# Mutations at the interface of a nanobody designed against ClpS

The target is the bacterial ATP-dependent Clp protease adapter protein ClpS, and the binder is a nanobody (VHH) of 120 residues.

Target sequence: MSEWQQDPQHDFESHVEEDLQEPPMYKVLLHNDDYTTMDFVVEILQRVFNKSHSEAVRIMLNVHHNGIGVCGIYPAEVAETKVAMVHHLARQNGYPLRCSMEEA

Starting nanobody: QVQLQESGGGLVQPGGSLRLSCTASESISNFFLMGWYRQISGKERELVARIFSGSGSTDYSDSVKGRFTITRDNTKNTVYLQMNSLKRGDTAVYYCNALKLSGDTVENIWGQGTQVTVSS

Modelled complex:
Amino acid sequence: MSEWQQDPQHDFESHVEEDLQEPPMYKVLLHNDDYTTMDFVVEILQRVFNKSHSEAVRIMLNVHHNGIGVCGIYPAEVAETKVAMVHHLARQNGYPLRCSMEEA
Amino acid sequence: QVQLQESGGGLVQPGGSLRLSCTASESISNFFLMGWYRQISGKERELVARIFSGSGSTDYSDSVKGRFTITRDNTKNTVYLQMNSLKRGDTAVYYCNALKLSGDTVENIWGQGTQVTVSS
């Protein structure tokens, strides 16, 4: 067998194929608006995205100053869950905060 | 399943004070927020005050700013609403509210409510 007979060992371990099998990853993004408070955004980043306080403040400032900030990068299903959680928390608190995802 | 128990409601004269308490059946340090809403008869439930677990920041409706104060005691799993300078318009059922993150879900938890009546 010296290499994976249909077995890919002699394809130099065929590791490129394994890399190509990784799931697509998605950025989760927060968007600035005129109504959601900075403290609420920091709370979202700490509690939904597990950011430290200093990292959460940095991302919140990116959202405020640049209009958009990256909260994290996840597989599609996890990213979808994060987006839904942010929207649920925001709407329960009367905020129009928008969260989206795009392929990284 | 988390339960919230309110106490401290009652009858008070205008200008008086009350302190509401809300005790959770589990640790509140990991909740997203806790707060108080009220329902004035014939109206929809409205925010009174809330406190965020991570930052400790507070938020108040305009109608209560300067008169009401929300505080938290994590060791007792309790939030308090100190209500000063009460007005007849503060008469309502006051509900404790909590948002808890459980893995991939958001759990919205309400107490049973406590009546506050401001009357001379």

Residues are numbered sequentially along each chain, without an antibody numbering scheme. The site on ClpS comprises one helical stretch bearing Asp39, Phe40, Glu43, Ile44, Arg47 and Val48, another bearing Thr81, Met85, His88, Leu89, Gln92 and Asn93, and the loop residue Tyr95. All structures and outcomes here are computational predictions, and none has been confirmed by experiment.

Each mutant is made from and compared with the current lead, initially the starting nanobody. Mutated residues always belong to the binder.

## Isoleucine in place of Gly54

Gly54, in CDR2, forms a backbone hydrogen bond to target Glu43. With isoleucine here, predicted affinity is lower, and the mutation is dropped. Ile54 keeps that bond and rests against target Glu43, Gln46 and Arg47. Elsewhere, binder Leu101 reaches target Met85, while binder Asn30 loses its backbone bond to target Arg47. The added contacts may come at the cost of a loop shape that glycine adopts more easily.

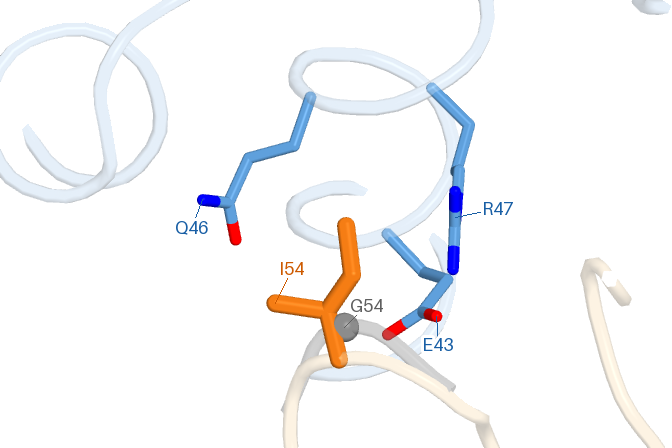
Isoleucine in place of Gly54 beside target Glu43, Gln46 and Arg47, with the old residue gray, the new one orange and the target's residues blue. Throughout, dashed lines are the polar contacts of just the one model drawn; the description keeps to bonds found in a majority of the models.

## Asparagine in place of Ser55

Ser55 of CDR2 hydrogen-bonds to target Glu43 through both backbone and side chain. Asparagine makes the modelled interaction much weaker, and the nanobody can no longer be placed reliably on ClpS. Both residues are polar, so the larger amide may simply fit this part of the loop poorly.

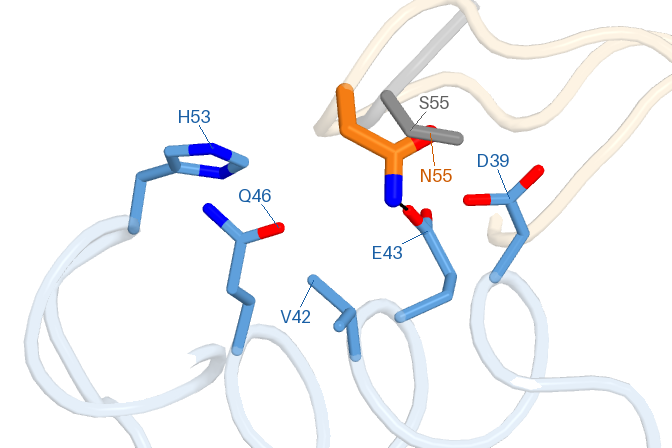
Asparagine in place of Ser55, with target Asp39, Val42, Glu43, Gln46 and His53.

## Leucine in place of Arg50

Arg50, also in CDR2, lies against target Asn93 and hydrogen-bonds to its backbone and side chain, as well as to target Tyr95. Predicted binding is greatly reduced with leucine, and the arrangement of the complex is uncertain. Leucine has neither the reach nor the hydrogen-bond donors of arginine, which this polar edge of the site probably requires.

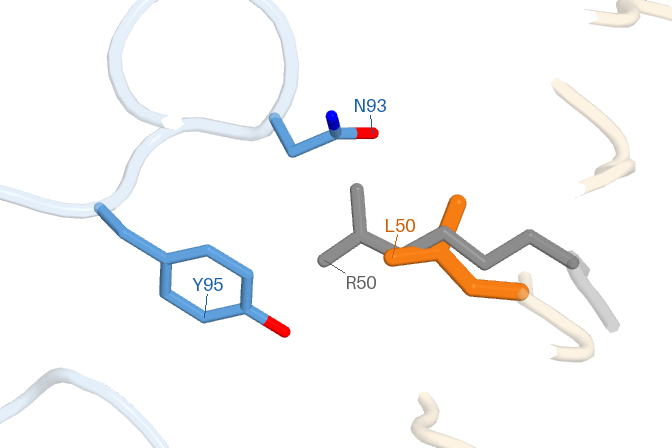
Leucine in place of Arg50, near target Asn93 and Tyr95.

## Aspartate in place of Ser57

Ser57 of CDR2 touches target Asp39 and forms a hydrogen bond with it. The aspartate mutant has far lower predicted affinity and no dependable binding mode. Charge repulsion is the likely cause, since a carboxylate would now face another carboxylate.

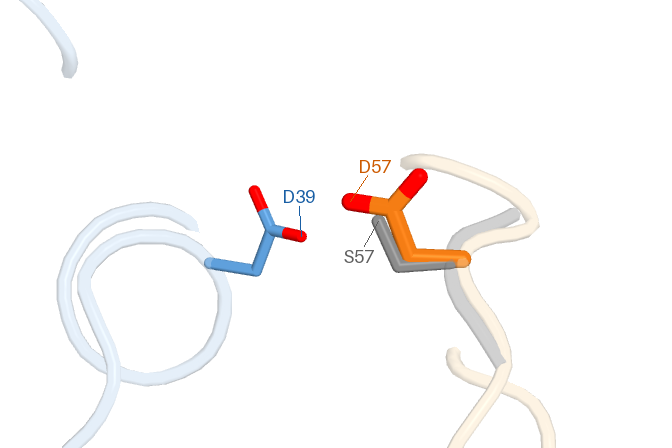
Aspartate in place of Ser57, laid onto the earlier design's pose beside target Asp39.

## Serine in place of Val106

In CDR3, Val106 sits against target His88 and Leu89. When it becomes serine, the modelled interaction gets weaker, so the starting nanobody remains the current lead. The mutant's contacts cannot be assigned with confidence, but a small polar side chain presumably covers this largely nonpolar patch less well.

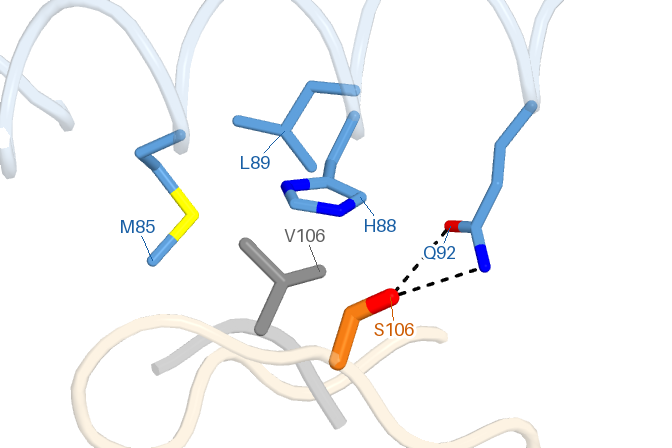
Serine in place of Val106, with target Met85, His88, Leu89 and Gln92.

## Serine in place of Asn30 and glutamine in place of Leu99

Asn30 of CDR1 makes a backbone hydrogen bond to target Arg47, while Leu99 of CDR3 only grazes target Leu89, Gln92 and Asn93. Predicted binding is improved, and the double mutant becomes the current lead. Ser30 preserves the backbone bond, Gln99 adds a hydrogen bond to target Asn93, and binder Leu101 gains contact with target Met85. Pairing one amide with another is a plausible source of the gain, although neither mutation is tested alone.

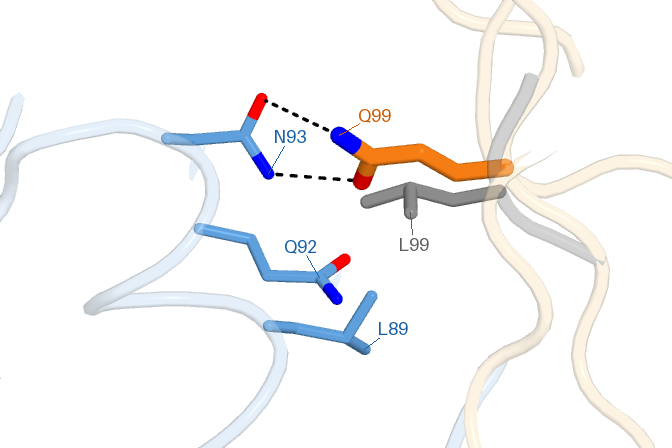
Glutamine in place of Leu99, with target Leu89, Gln92 and Asn93.

## Isoleucine in place of Arg50 and aspartate in place of Ser57

In the current lead, Arg50 hydrogen-bonds to target Asn93 and Tyr95, and Ser57 contacts target Asp39. Replacing both leaves predicted affinity far lower, with no trustworthy placement of the binder. Their shares cannot be separated, but the result agrees with the earlier single mutants: an aliphatic residue cannot make arginine's bonds, and aspartate probably repels target Asp39.

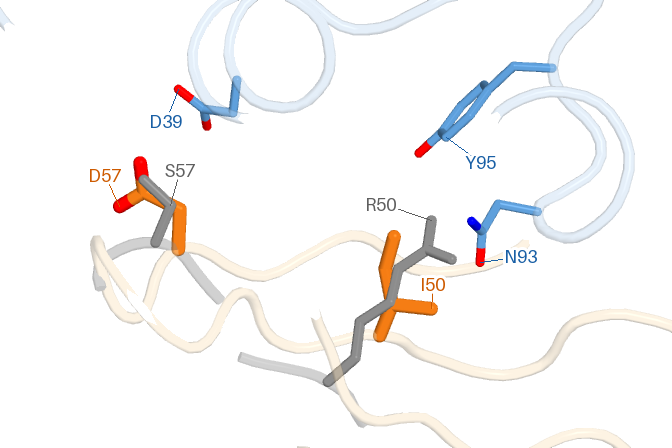
Isoleucine in place of Arg50 and aspartate in place of Ser57, with target Asp39, Asn93 and Tyr95.

## Valine in place of Asn108

Asn108 of CDR3 hydrogen-bonds to target Gln92 in the starting nanobody but hardly meets it in the current lead. With valine, the modelled interaction gets stronger, and the mutation is carried forward. Val108 settles against target Gln92, while binder Leu101 gains target Val48 and binder Val106 gains target Met85. Exchanging an underused amide for a compact nonpolar group seems to seat CDR3 more closely.

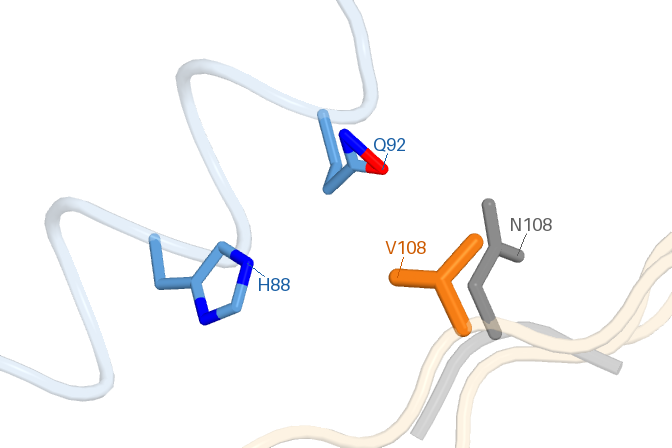
Valine in place of Asn108, beside target His88 and Gln92.

## Tyrosine in place of both Ser29 and Phe32

In CDR1, Ser29 forms a backbone hydrogen bond to target Arg47, and Phe32 nestles among target Phe40, Glu43, Ile44, Arg47 and Leu89. The two tyrosines sharply reduce predicted binding and leave the interface ill defined. An added hydroxyl at position 32 may be hard to bury in these mostly nonpolar surroundings, though the bulk at position 29 could also contribute.

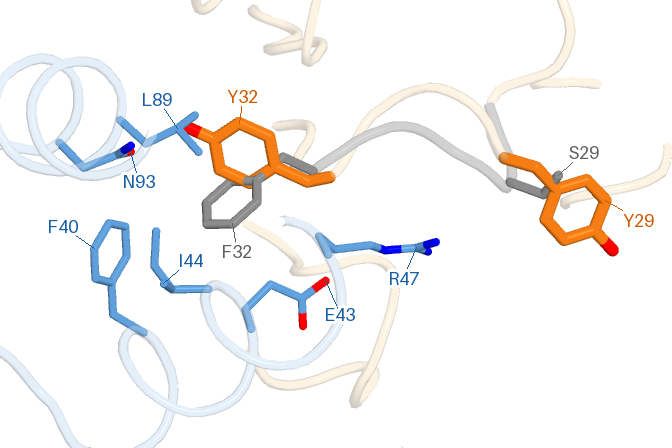
Tyrosine in place of Ser29 and Phe32, laid onto the earlier pose with target Phe40, Glu43, Ile44, Arg47, Leu89 and Asn93.

## Leucine in place of Phe52

Phe52 of CDR2 leans on target Phe40 and Glu43. Predicted affinity is higher with leucine, and this mutant takes over as the current lead. Leu52 retains both partners and adds target Asp39, while binder Gln99 comes against target Gln92. Binder Ser53 loses its backbone bond to target Glu43, and binder Ser55 loses its side-chain bond to the same residue. A better fit of the smaller hydrophobic side chain apparently outweighs those losses.

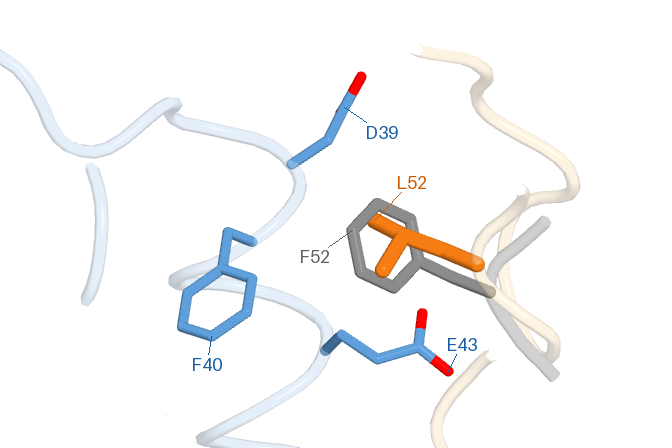
Leucine in place of Phe52, with target Asp39, Phe40 and Glu43.

## Tryptophan in place of both Thr105 and Val106

Thr105 of CDR3 just brushes target Met85, whereas Val106 covers target Met85, His88 and Leu89. The modelled interaction gets much weaker with two tryptophans. Trp105 finds no consistent partner, Trp106 keeps His88 and Leu89 but loses Met85, and binder Gln99 no longer rests on target Gln92. The large rings may keep the loop from lying close to the helix, but the loss cannot be assigned to either one.

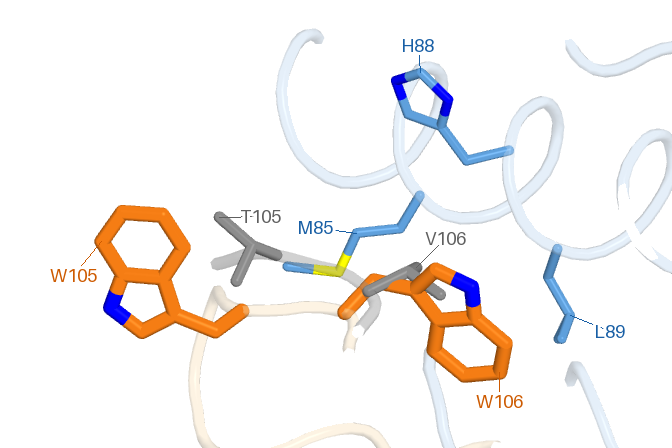
Tryptophan in place of Thr105 and Val106, with target Met85, His88 and Leu89.

## Arginine in place of Asp59 and lysine in place of Leu101

Asp59 of CDR2 has only marginal contact with target Tyr95, while Leu101 of CDR3 lies among target Arg47, Val48, Met85 and Leu89. For this pair, predicted affinity is much lower, and no reliable complex emerges. Lysine would bring a positive charge into a hydrophobic patch beside target Arg47, a likely penalty, although an effect of binder Arg59 cannot be excluded.

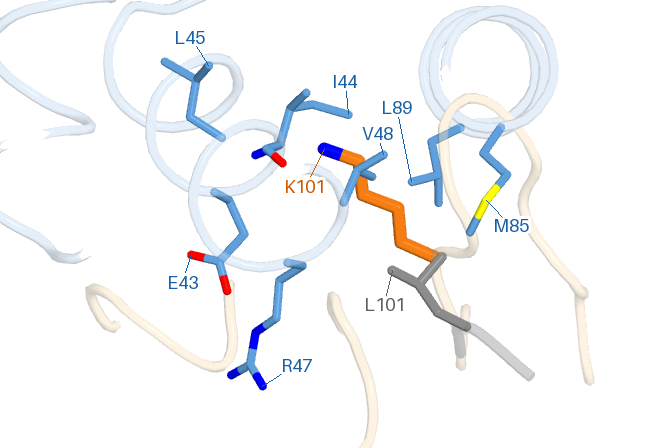
Lysine in place of Leu101, laid onto the earlier pose among target residues including Arg47, Val48, Met85 and Leu89.

## Glutamate in place of Ser29

Ser29 engages target Arg47 through a backbone hydrogen bond. Predicted binding is essentially unchanged by glutamate, and the current lead keeps its serine. Glu29 makes the same bond and forms no salt bridge, which suggests that the backbone supplies the useful contact here.

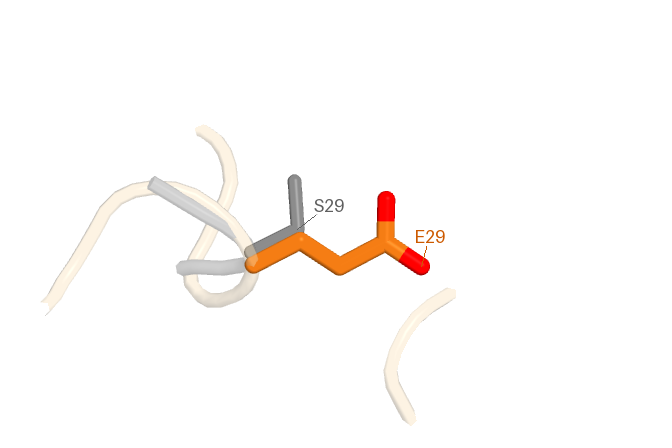
Glutamate in place of Ser29, with no target residue close enough to be drawn.

## Glutamine in place of Leu52

Leu52 contacts target Asp39, Phe40 and Glu43. Glutamine greatly weakens the modelled interaction, and the binder's position becomes uncertain. Its size is similar to leucine's, so the probable difficulty is a polar amide against the ring of target Phe40.

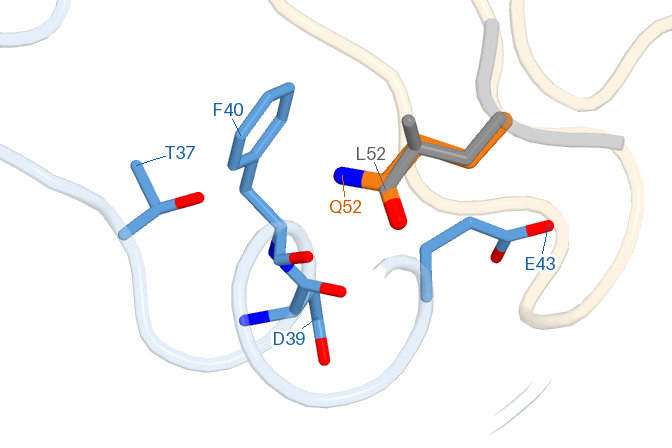
Glutamine in place of Leu52, laid onto the earlier pose with target Thr37, Asp39, Phe40 and Glu43.

## Tryptophan in place of Leu52

The same leucine, seated against target Asp39, Phe40 and Glu43, now becomes tryptophan. Predicted affinity is far lower, and the new contacts are unresolved. Since leucine also outperforms phenylalanine, the space here appears to suit a hydrophobic residue of moderate size.

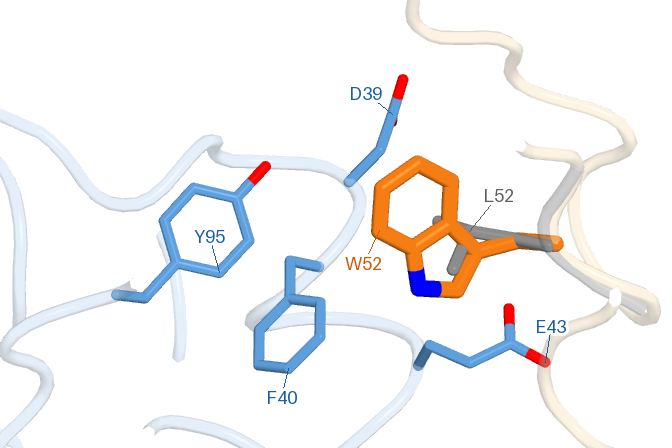
Tryptophan in place of Leu52, laid onto the earlier pose with target Asp39, Phe40, Glu43 and Tyr95.

## Histidine in place of Phe32

Phe32 bridges the two helical stretches, touching target Phe40, Glu43, Ile44, Arg47 and Leu89. With histidine, predicted binding is severely reduced and no convincing interface forms. The smaller, more polar ring probably fills this pocket poorly, in keeping with the double mutant that carries tyrosine here.

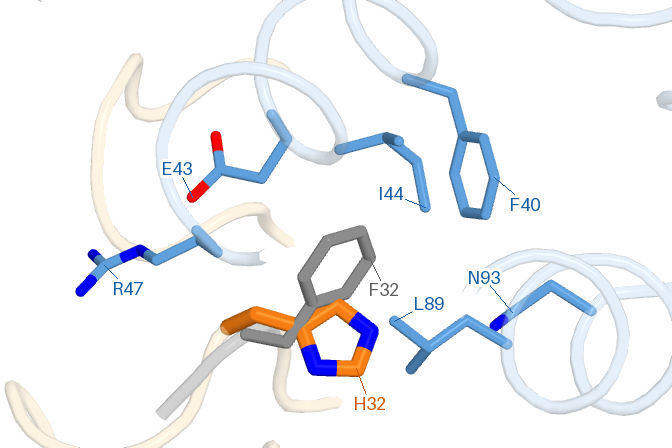
Histidine in place of Phe32, laid onto the earlier pose with target Phe40, Glu43, Ile44, Arg47, Leu89 and Asn93.

## Tyrosine in place of Asp104

Asp104 of CDR3 rests against target Thr81. Tyrosine leaves predicted affinity about the same and is not retained. Tyr104 touches target Met85 as well as Thr81, but the extra contact brings no evident benefit, perhaps because binder Leu101 and Val106 already cover that methionine.

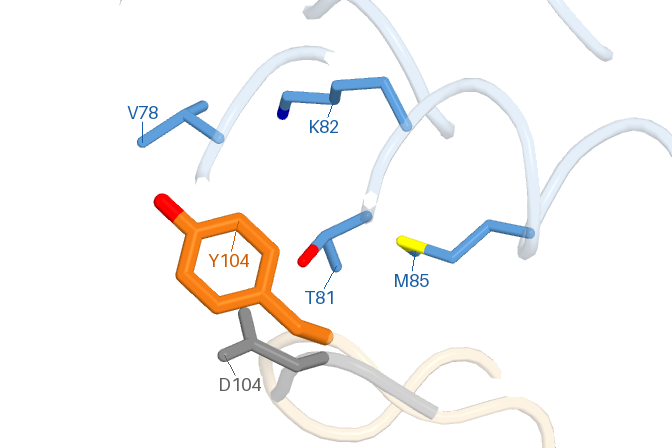
Tyrosine in place of Asp104, with target Val78, Thr81, Lys82 and Met85.

## The final design and what ClpS favors

The best design overall carries serine in place of Asn30, leucine in place of Phe52, glutamine in place of Leu99 and valine in place of Asn108. Its predicted affinity is far higher than that of the starting nanobody, and its interface is modelled with confidence.

Final nanobody: QVQLQESGGGLVQPGGSLRLSCTASESISSFFLMGWYRQISGKERELVARILSGSGSTDYSDSVKGRFTITRDNTKNTVYLQMNSLKRGDTAVYYCNAQKLSGDTVEVIWGQGTQVTVSS

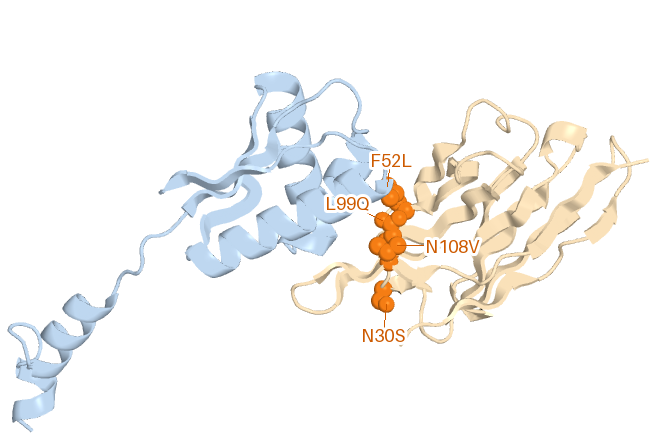
The whole final complex, with ClpS pale blue, the nanobody pale orange and the side chains that differ from the start as orange spheres.

The predictions favor a hydrophobic center built from closely fitting side chains. On the binder, this means phenylalanine at 32 between the helical stretches, leucine at 52 against target Phe40, leucine at 101 by target Val48, Met85 and Leu89, and valines at 106 and 108 along the helix from target Met85 to Gln92.

Around that center, they favor matched polar partners: binder Arg50 for target Asn93 and Tyr95, a neutral serine at 57 for target Asp39, and small residues at 54 and 55, where backbone bonds hold target Glu43. Binder Gln99 probably helps at target Asn93, though the evidence for it, as for Leu101, comes from a double mutant. Backbone bonds from binder positions 29 and 31 hold target Arg47.

The modelled results argue against an aliphatic residue at 50, a negative charge at 57, more polar side chains at 32, 52 and 106, and added bulk at 52, 54 and 55. With less certainty about the individual positions, they also discourage lysine at 101 and tryptophans at 105 and 106. Glutamate at 29 and tyrosine at 104 are tolerated without benefit, and additional contacts alone do not ensure higher predicted affinity.